Mutations in a nanobody designed against KhpA

The starting design is a 120-residue nanobody (VHH) that cannot be placed with confidence on its target, the RNA-binding protein KhpA from Leptospiraceae. All structures and outcomes here come from computational prediction, and none from an assay.

Target sequence: MSRDEMPAELISPQGLISFVCQNLISKPESLKISEIPGSEETVIEIRVDSDDVGKIIGKNGSVARSIRTLVSAMGSRSGVNYVVEIVD

Starting nanobody sequence: QVQLVESGGALVQPGGSLRLSCAASGRTSNIYTVRWYRQAPGKEREWVAYIRFSDGLTLYEDSVKGRFTISRDDARNTVYLQMNSLKPEDTAVYYCAAIEPREFRLKEYWGQGTQVTVSS

Modelled complex:
């Protein structure tokens, strides 16, 4: 599915992160995603229950790296420099 | 471990100014960012300001831009929030949080908070 086939307001880094994380964690009600928008970059913070942190990091950081890669690709498409931080 | 103590909260009149301090102690050499948050009664905690130690980048929530300034005194391990043109809606407990990198994630440390009240 191409990016042009979906309304821009329905596709967002927060939406992607929420979808991925909610499918990995045991306490989805504890998921908090927030943005710190800046002129040169936008920081996206992910907070989950402490028992779920390892699930969104993954073995050797594989899940965290995948999330960062996808969000970075979205940012390149839209001209925004996103920085994803998992905050424990 | 990092320990944070906020200070400087007070009662002030609208239009007044305050400077909050966030003094860090313990193992402070790996602090990556410091952030200020605030929480008004009955509301969720909200982010206010951000400073990154590596390059000095500062970011502000829209309602405080132009009125609040975050700054750092590295020699004193202290981050400040200068608050000018204060409004009643700025009334809240203000918290600082220090962020330390860990492998693949960040560890967050919080202070106890300092009360700011803006009323006539």

Residues are numbered sequentially along each chain, without an antibody numbering scheme. Each round makes one mutation in the running best and is compared with it.

Round 1 makes I99Y in the binder's CDR3, and predicted affinity rises sharply. The uncertain starting pose leaves no Ile99 contacts to compare, but Tyr99 hydrogen bonds to target Arg47 and rests against target Val87. A longer side chain that reaches these strand residues may help settle the nanobody in one orientation. The variant becomes the running best.

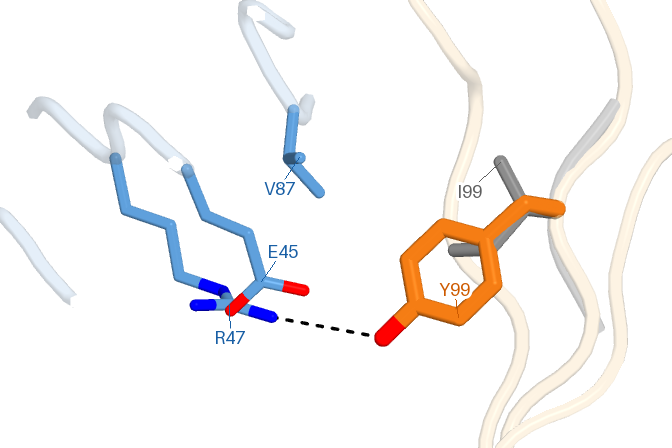
Binder mutation I99Y, with the old side chain in gray, the new one in orange, and target Glu45, Arg47 and Val87 in blue. Here and below, any dashes link polar atoms that lie close in one sampled model; only those that persist from model to model count as bonds in the text.

Round 2 changes the same position with Y99M, for a predicted gain. Met99 keeps the contact with target Val87 and gives up the hydrogen bond to target Arg47, so that bond appears dispensable. Elsewhere, binder Glu44 forms a salt bridge with target Lys32, and binder Arg45 no longer sits near the like charge of Arg47. Flexible, nonpolar methionine may let the surrounding surfaces fit together better. Met99 is carried forward.

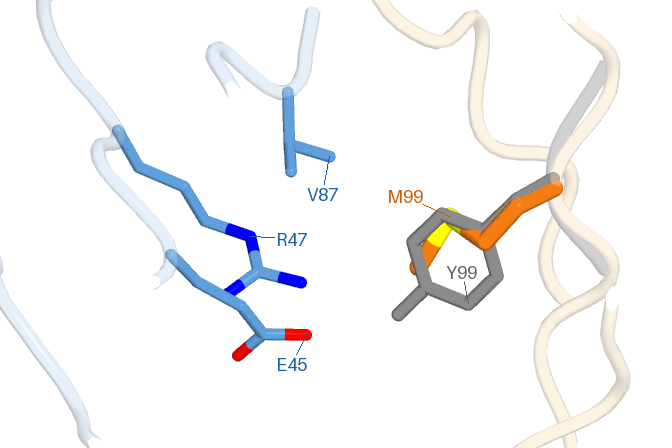
Y99M in the binder, with target Glu45, Arg47 and Val87.

In round 3, L106N in CDR3 brings a large predicted loss. Leu106 lies against target Glu85 while its backbone hydrogen bonds to the backbones of target Ile86 and Asp88. Asn106 preserves the backbone pairing but loses the packing. Binder Glu44 also loses its salt bridge, and new contacts from binder Tyr32 to Glu85 and binder Arg105 to target Val53 do not compensate. Leucine's nonpolar bulk probably helps cover the paired backbones.

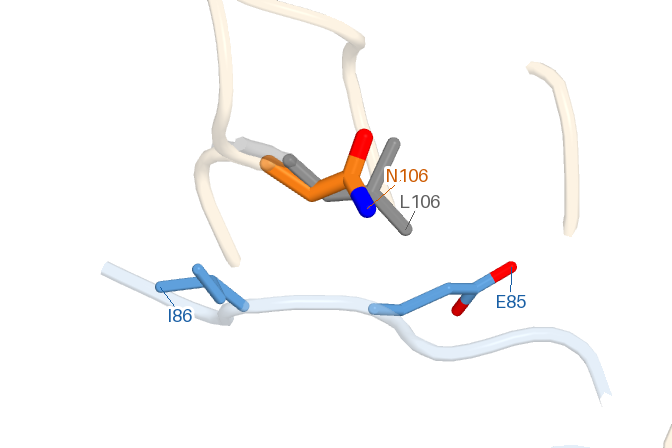
L106N in the binder, beside target Glu85 and Ile86.

Round 4 tests F104L, also in CDR3, and predicted affinity falls. Phe104 covers Ile57 on a target helix and Asn60 and Gly61 in the adjoining loop, while its backbone hydrogen bonds to target Arg68. Leu104 retains all of this except the contact with Asn60. The smaller side chain seems to cover the patch less fully than a flat aromatic ring.

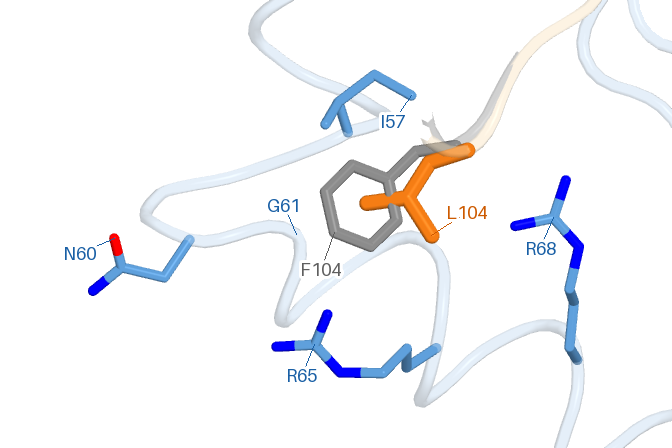
F104L in the binder, with target Ile57, Asn60, Gly61, Arg65 and Arg68.

R35S, in CDR1, gives a predicted loss in round 5. Arg35 forms salt bridges with target Glu45 and Glu85, whereas Ser35 has no lasting contact with the target. The bridge from binder Glu44 to target Lys32 also disappears. Serine is polar, but probably too short to reach the acidic side chains on the target's strands.

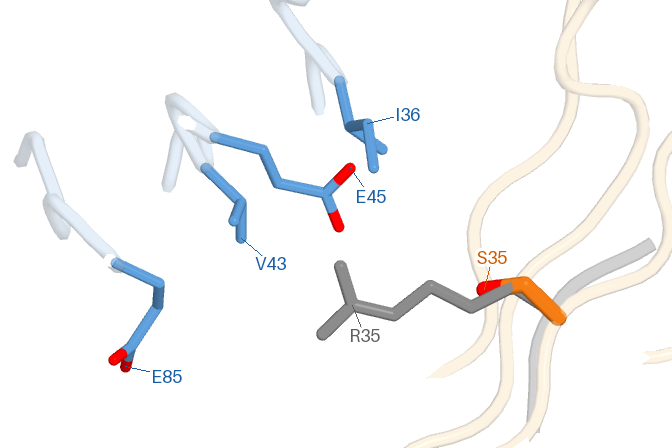
R35S in the binder, with target Ile36, Val43, Glu45 and Glu85.

Round 6 introduces Y50F in CDR2, and predicted affinity falls. Either ring sits against target Ile36, so the direct contact does not explain the difference. However, the salt bridges from binder Arg35 to target Glu85 and from binder Glu44 to target Lys32 are lost. The tyrosine hydroxyl may help organize the polar groups around it.

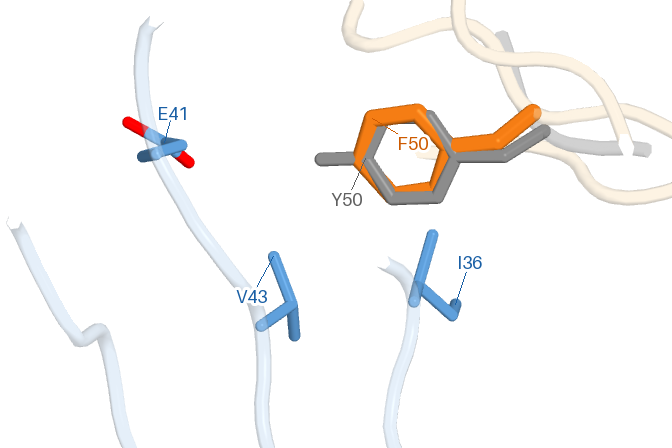
Y50F in the binder, near target Ile36, Glu41 and Val43.

With R35Q in round 7, predicted affinity is essentially unchanged. Gln35 replaces arginine's salt bridges with a hydrogen bond to target Glu45, while binder Tyr37 loses its own bond to Glu45 and binder Glu44 loses its bridge. Set beside the serine result, this suggests that reaching Glu45 with a hydrogen bond donor matters more than carrying a charge. It also argues against blaming other losses on the Glu44 bridge alone. The running best keeps Arg35.

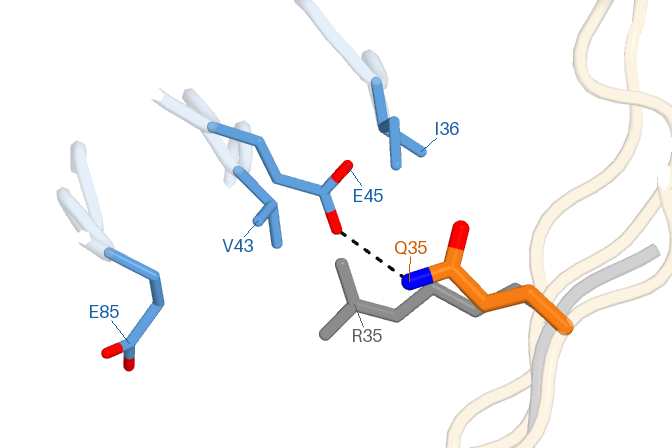
R35Q in the binder, with target Ile36, Val43, Glu45 and Glu85.

Round 8 makes R52E in CDR2, and the predicted loss is large. Arg52 forms a salt bridge with Glu41 in a target loop, but Glu52 holds no stable contact. Reversing the charge removes an attraction and probably adds repulsion between the acidic side chains. Added packing between binder Glu108 and target Arg47 does not offset this.

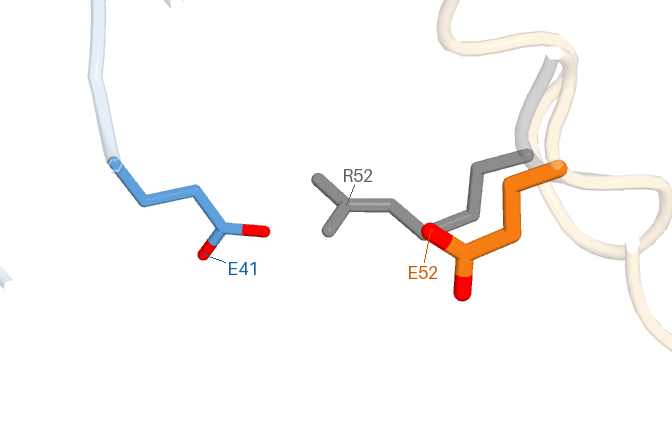
R52E in the binder, with target Glu41.

In round 9, F104R makes predicted affinity fall steeply. Arg104 still touches target Ile57 and Gly61 and keeps the backbone bond to target Arg68. It exchanges the ring's packing against target Asn60 for a hydrogen bond to that residue's backbone, but brings a positive charge close to target Arg65. Binder Arg35 likewise ends up near target Arg47, and the binder's Glu44 bridge is lost. Repulsion on top of the missing ring could explain why arginine fares worse than leucine.

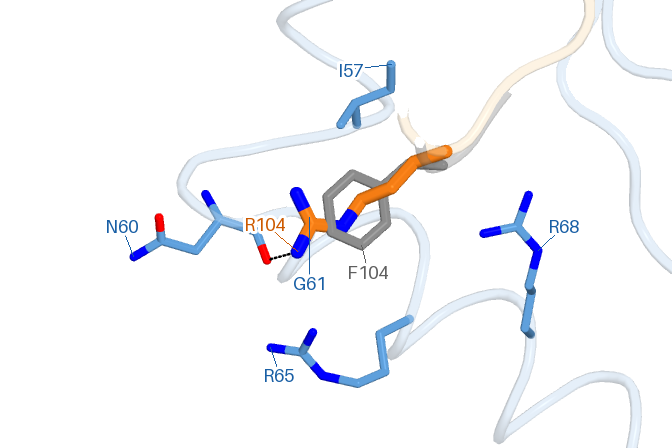
F104R in the binder, with target Ile57, Asn60, Gly61, Arg65 and Arg68.

Round 10 tests E108V in CDR3 and yields a predicted loss. Glu108 forms a salt bridge with target Arg47, touches target Val87 and pairs its backbone with that of target Asp88. Val108 lies against Val87 and Asp88 without those polar interactions, and binder Tyr37 loses its hydrogen bond to Arg47. Although binder Glu44 and Leu106 gain some packing, a purely nonpolar side chain seems poorly suited to this spot.

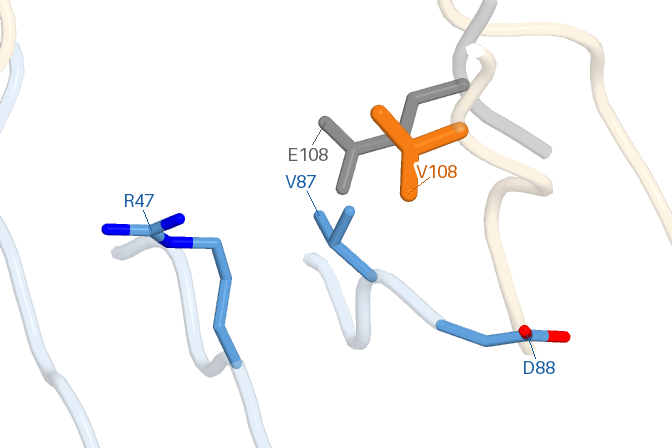
E108V in the binder, beside target Arg47, Val87 and Asp88.

M99K follows in round 11, with a large predicted loss. Lys99 keeps methionine's contact with target Val87 and adds salt bridges to target Glu45 and Glu85. Yet both Lys99 and binder Arg35 now lie near target Arg47, binder Glu108 lies near Glu45, and binder Glu44 loses its bridge. Crowding like charges and stripping water from the lysine probably cost more than the new salt bridges return.

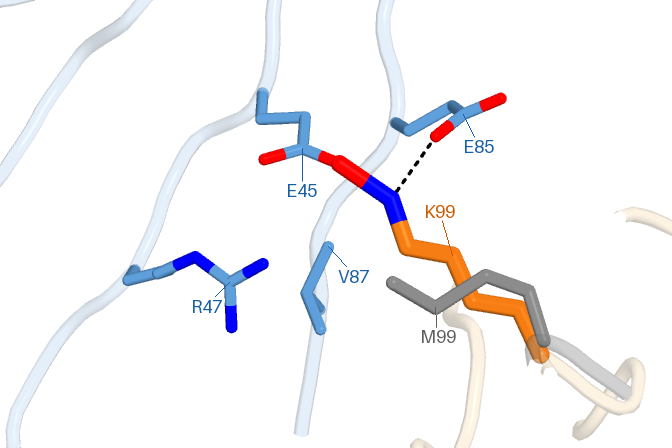
M99K in the binder, with target Glu45, Arg47, Glu85 and Val87.

Round 12 introduces R105Y in CDR3, and predicted affinity rises. Arg105 rests against target Ile57, Ile86 and Asp88 and forms a salt bridge with the last of these. Tyr105 touches the same residues without the bridge, and the backbone of binder Phe104 loses its bond to target Arg68. The contacts alone do not explain the gain, though an aromatic ring plausibly suits the isoleucines better than a charged side chain does. Tyr105 joins Met99 in the running best.

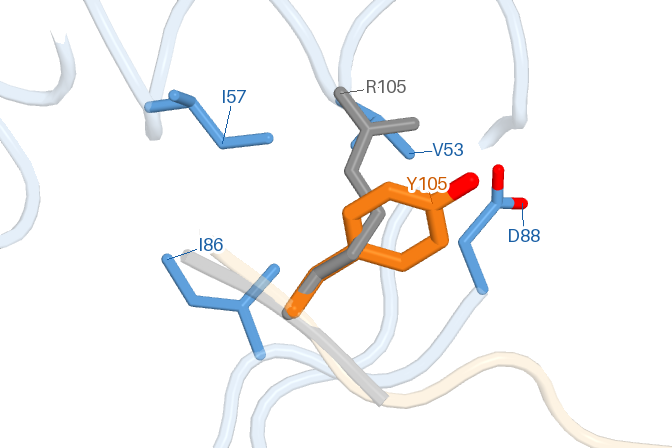
R105Y in the binder, with target Val53, Ile57, Ile86 and Asp88.

Round 13 makes E108R, and predicted affinity falls sharply. Where glutamate formed a salt bridge with target Arg47, Arg108 presses a like charge against it, while still touching target Val87 and bonding to the backbone of target Asp88. Binder Tyr37 loses its bond to Arg47, and binder Arg35 and Tyr50 lose contact with target Ile36. Repulsion is the likely cause, outweighing additions such as a salt bridge from binder Lys107 to Asp88.

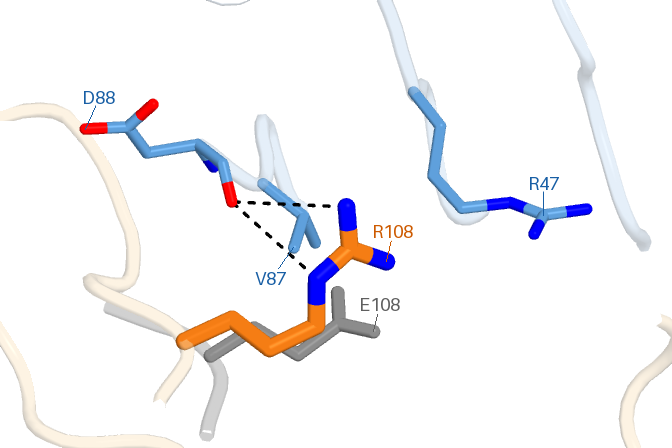
E108R in the binder, beside target Arg47, Val87 and Asp88.

At the same position, E108T produces a predicted gain in round 14. Thr108 trades the salt bridge with target Arg47 for a hydrogen bond and leaves target Val87. It bonds to target Asp88 through its own backbone and also bonds to the backbone of Asp88. In CDR2, Tyr50 shifts from target Ile36 to target Val43 and bonds to target Glu85, while binder Leu57 meets target Glu41. Binder Arg35 and Leu59 part from target Ile36 and Gly38, respectively. Threonine is close to valine in shape, so its hydroxyl probably accounts for their different outcomes. Thr108 is carried forward.

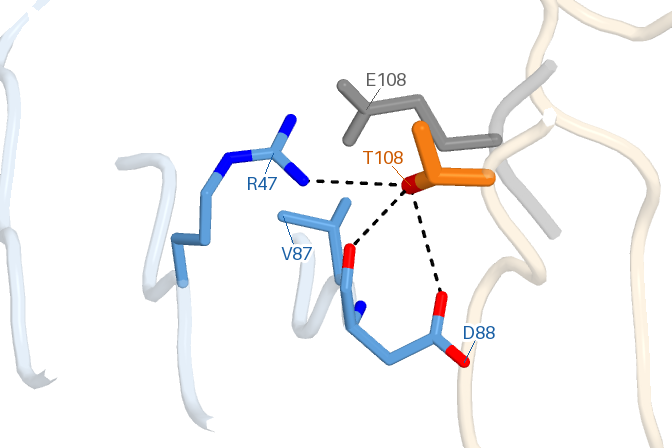
E108T in the binder, beside target Arg47, Val87 and Asp88.

In round 15, L57H in CDR2 leads to a predicted loss. Binder Leu57 leans on target Glu41, whereas His57 makes no persistent contact. Binder Tyr50 also loses its packing against target Val43 and its hydrogen bond to target Glu85. Leucine may therefore help hold this part of CDR2 in place against the target.

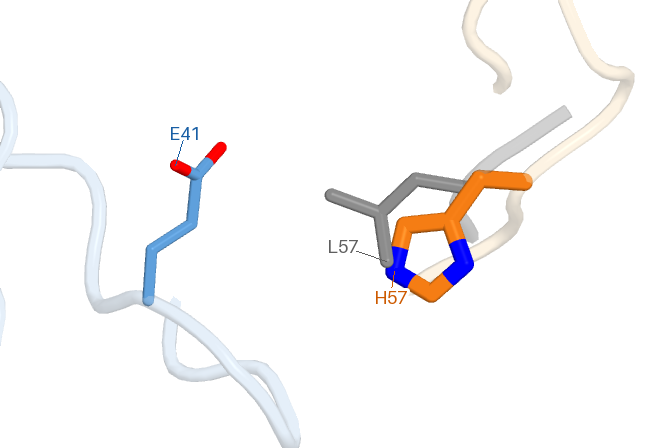
L57H in the binder, with target Glu41.

Round 16 tests Y32F in CDR1, and predicted affinity holds about level. Tyrosine and phenylalanine both only graze target Glu85, so the hydroxyl appears to contribute little at this peripheral position. The running best keeps Tyr32.

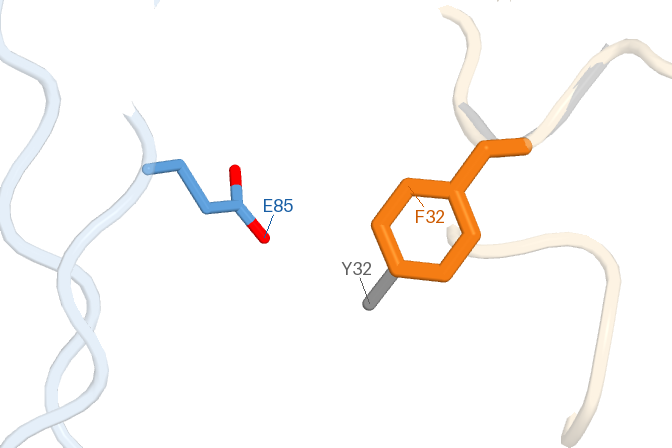
Y32F in the binder, with target Glu85.

The best design overall is I99M+R105Y+E108T relative to the start. It has a confidently modelled interface, and its predicted affinity is far above that of the starting design.

Final nanobody sequence: QVQLVESGGALVQPGGSLRLSCAASGRTSNIYTVRWYRQAPGKEREWVAYIRFSDGLTLYEDSVKGRFTISRDDARNTVYLQMNSLKPEDTAVYYCAAMEPREFYLKTYWGQGTQVTVSS

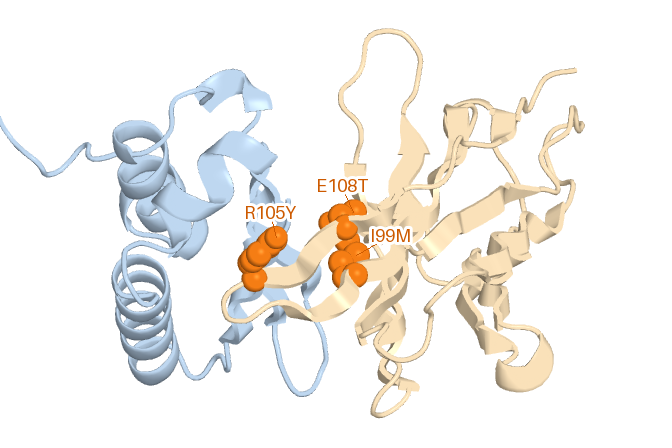
The whole final complex, with the target in pale blue, the binder in pale orange and the side chains that differ from the start as orange spheres.

Against KhpA, the predictions favor a binder whose CDR3 pairs its backbone with target Ile86 and Asp88 and surrounds that pairing with nonpolar surface. The preferred side chains are flexible, uncharged methionine at 99 against target Val87, aromatic rings at 104 and 105 around target Ile57, and leucine at 106. Binder position 108 does best with a polar partner for target Arg47, with threonine ahead of glutamate.

Outside CDR3, the predictions favor a long hydrogen bond donor, arginine or glutamine, at binder position 35 facing target Glu45, and arginine at 52 facing target Glu41, supported by binder Tyr50 and Leu57. Framework residues Tyr37, Glu44, Trp47 and Trp110 also meet the target's strands in the model, although their preferences are untested. The changes to avoid are those that put positive charge near target Arg47 or Arg65, put negative charge near target Glu41, or give up reach and packing at binder positions 35, 104 and 106.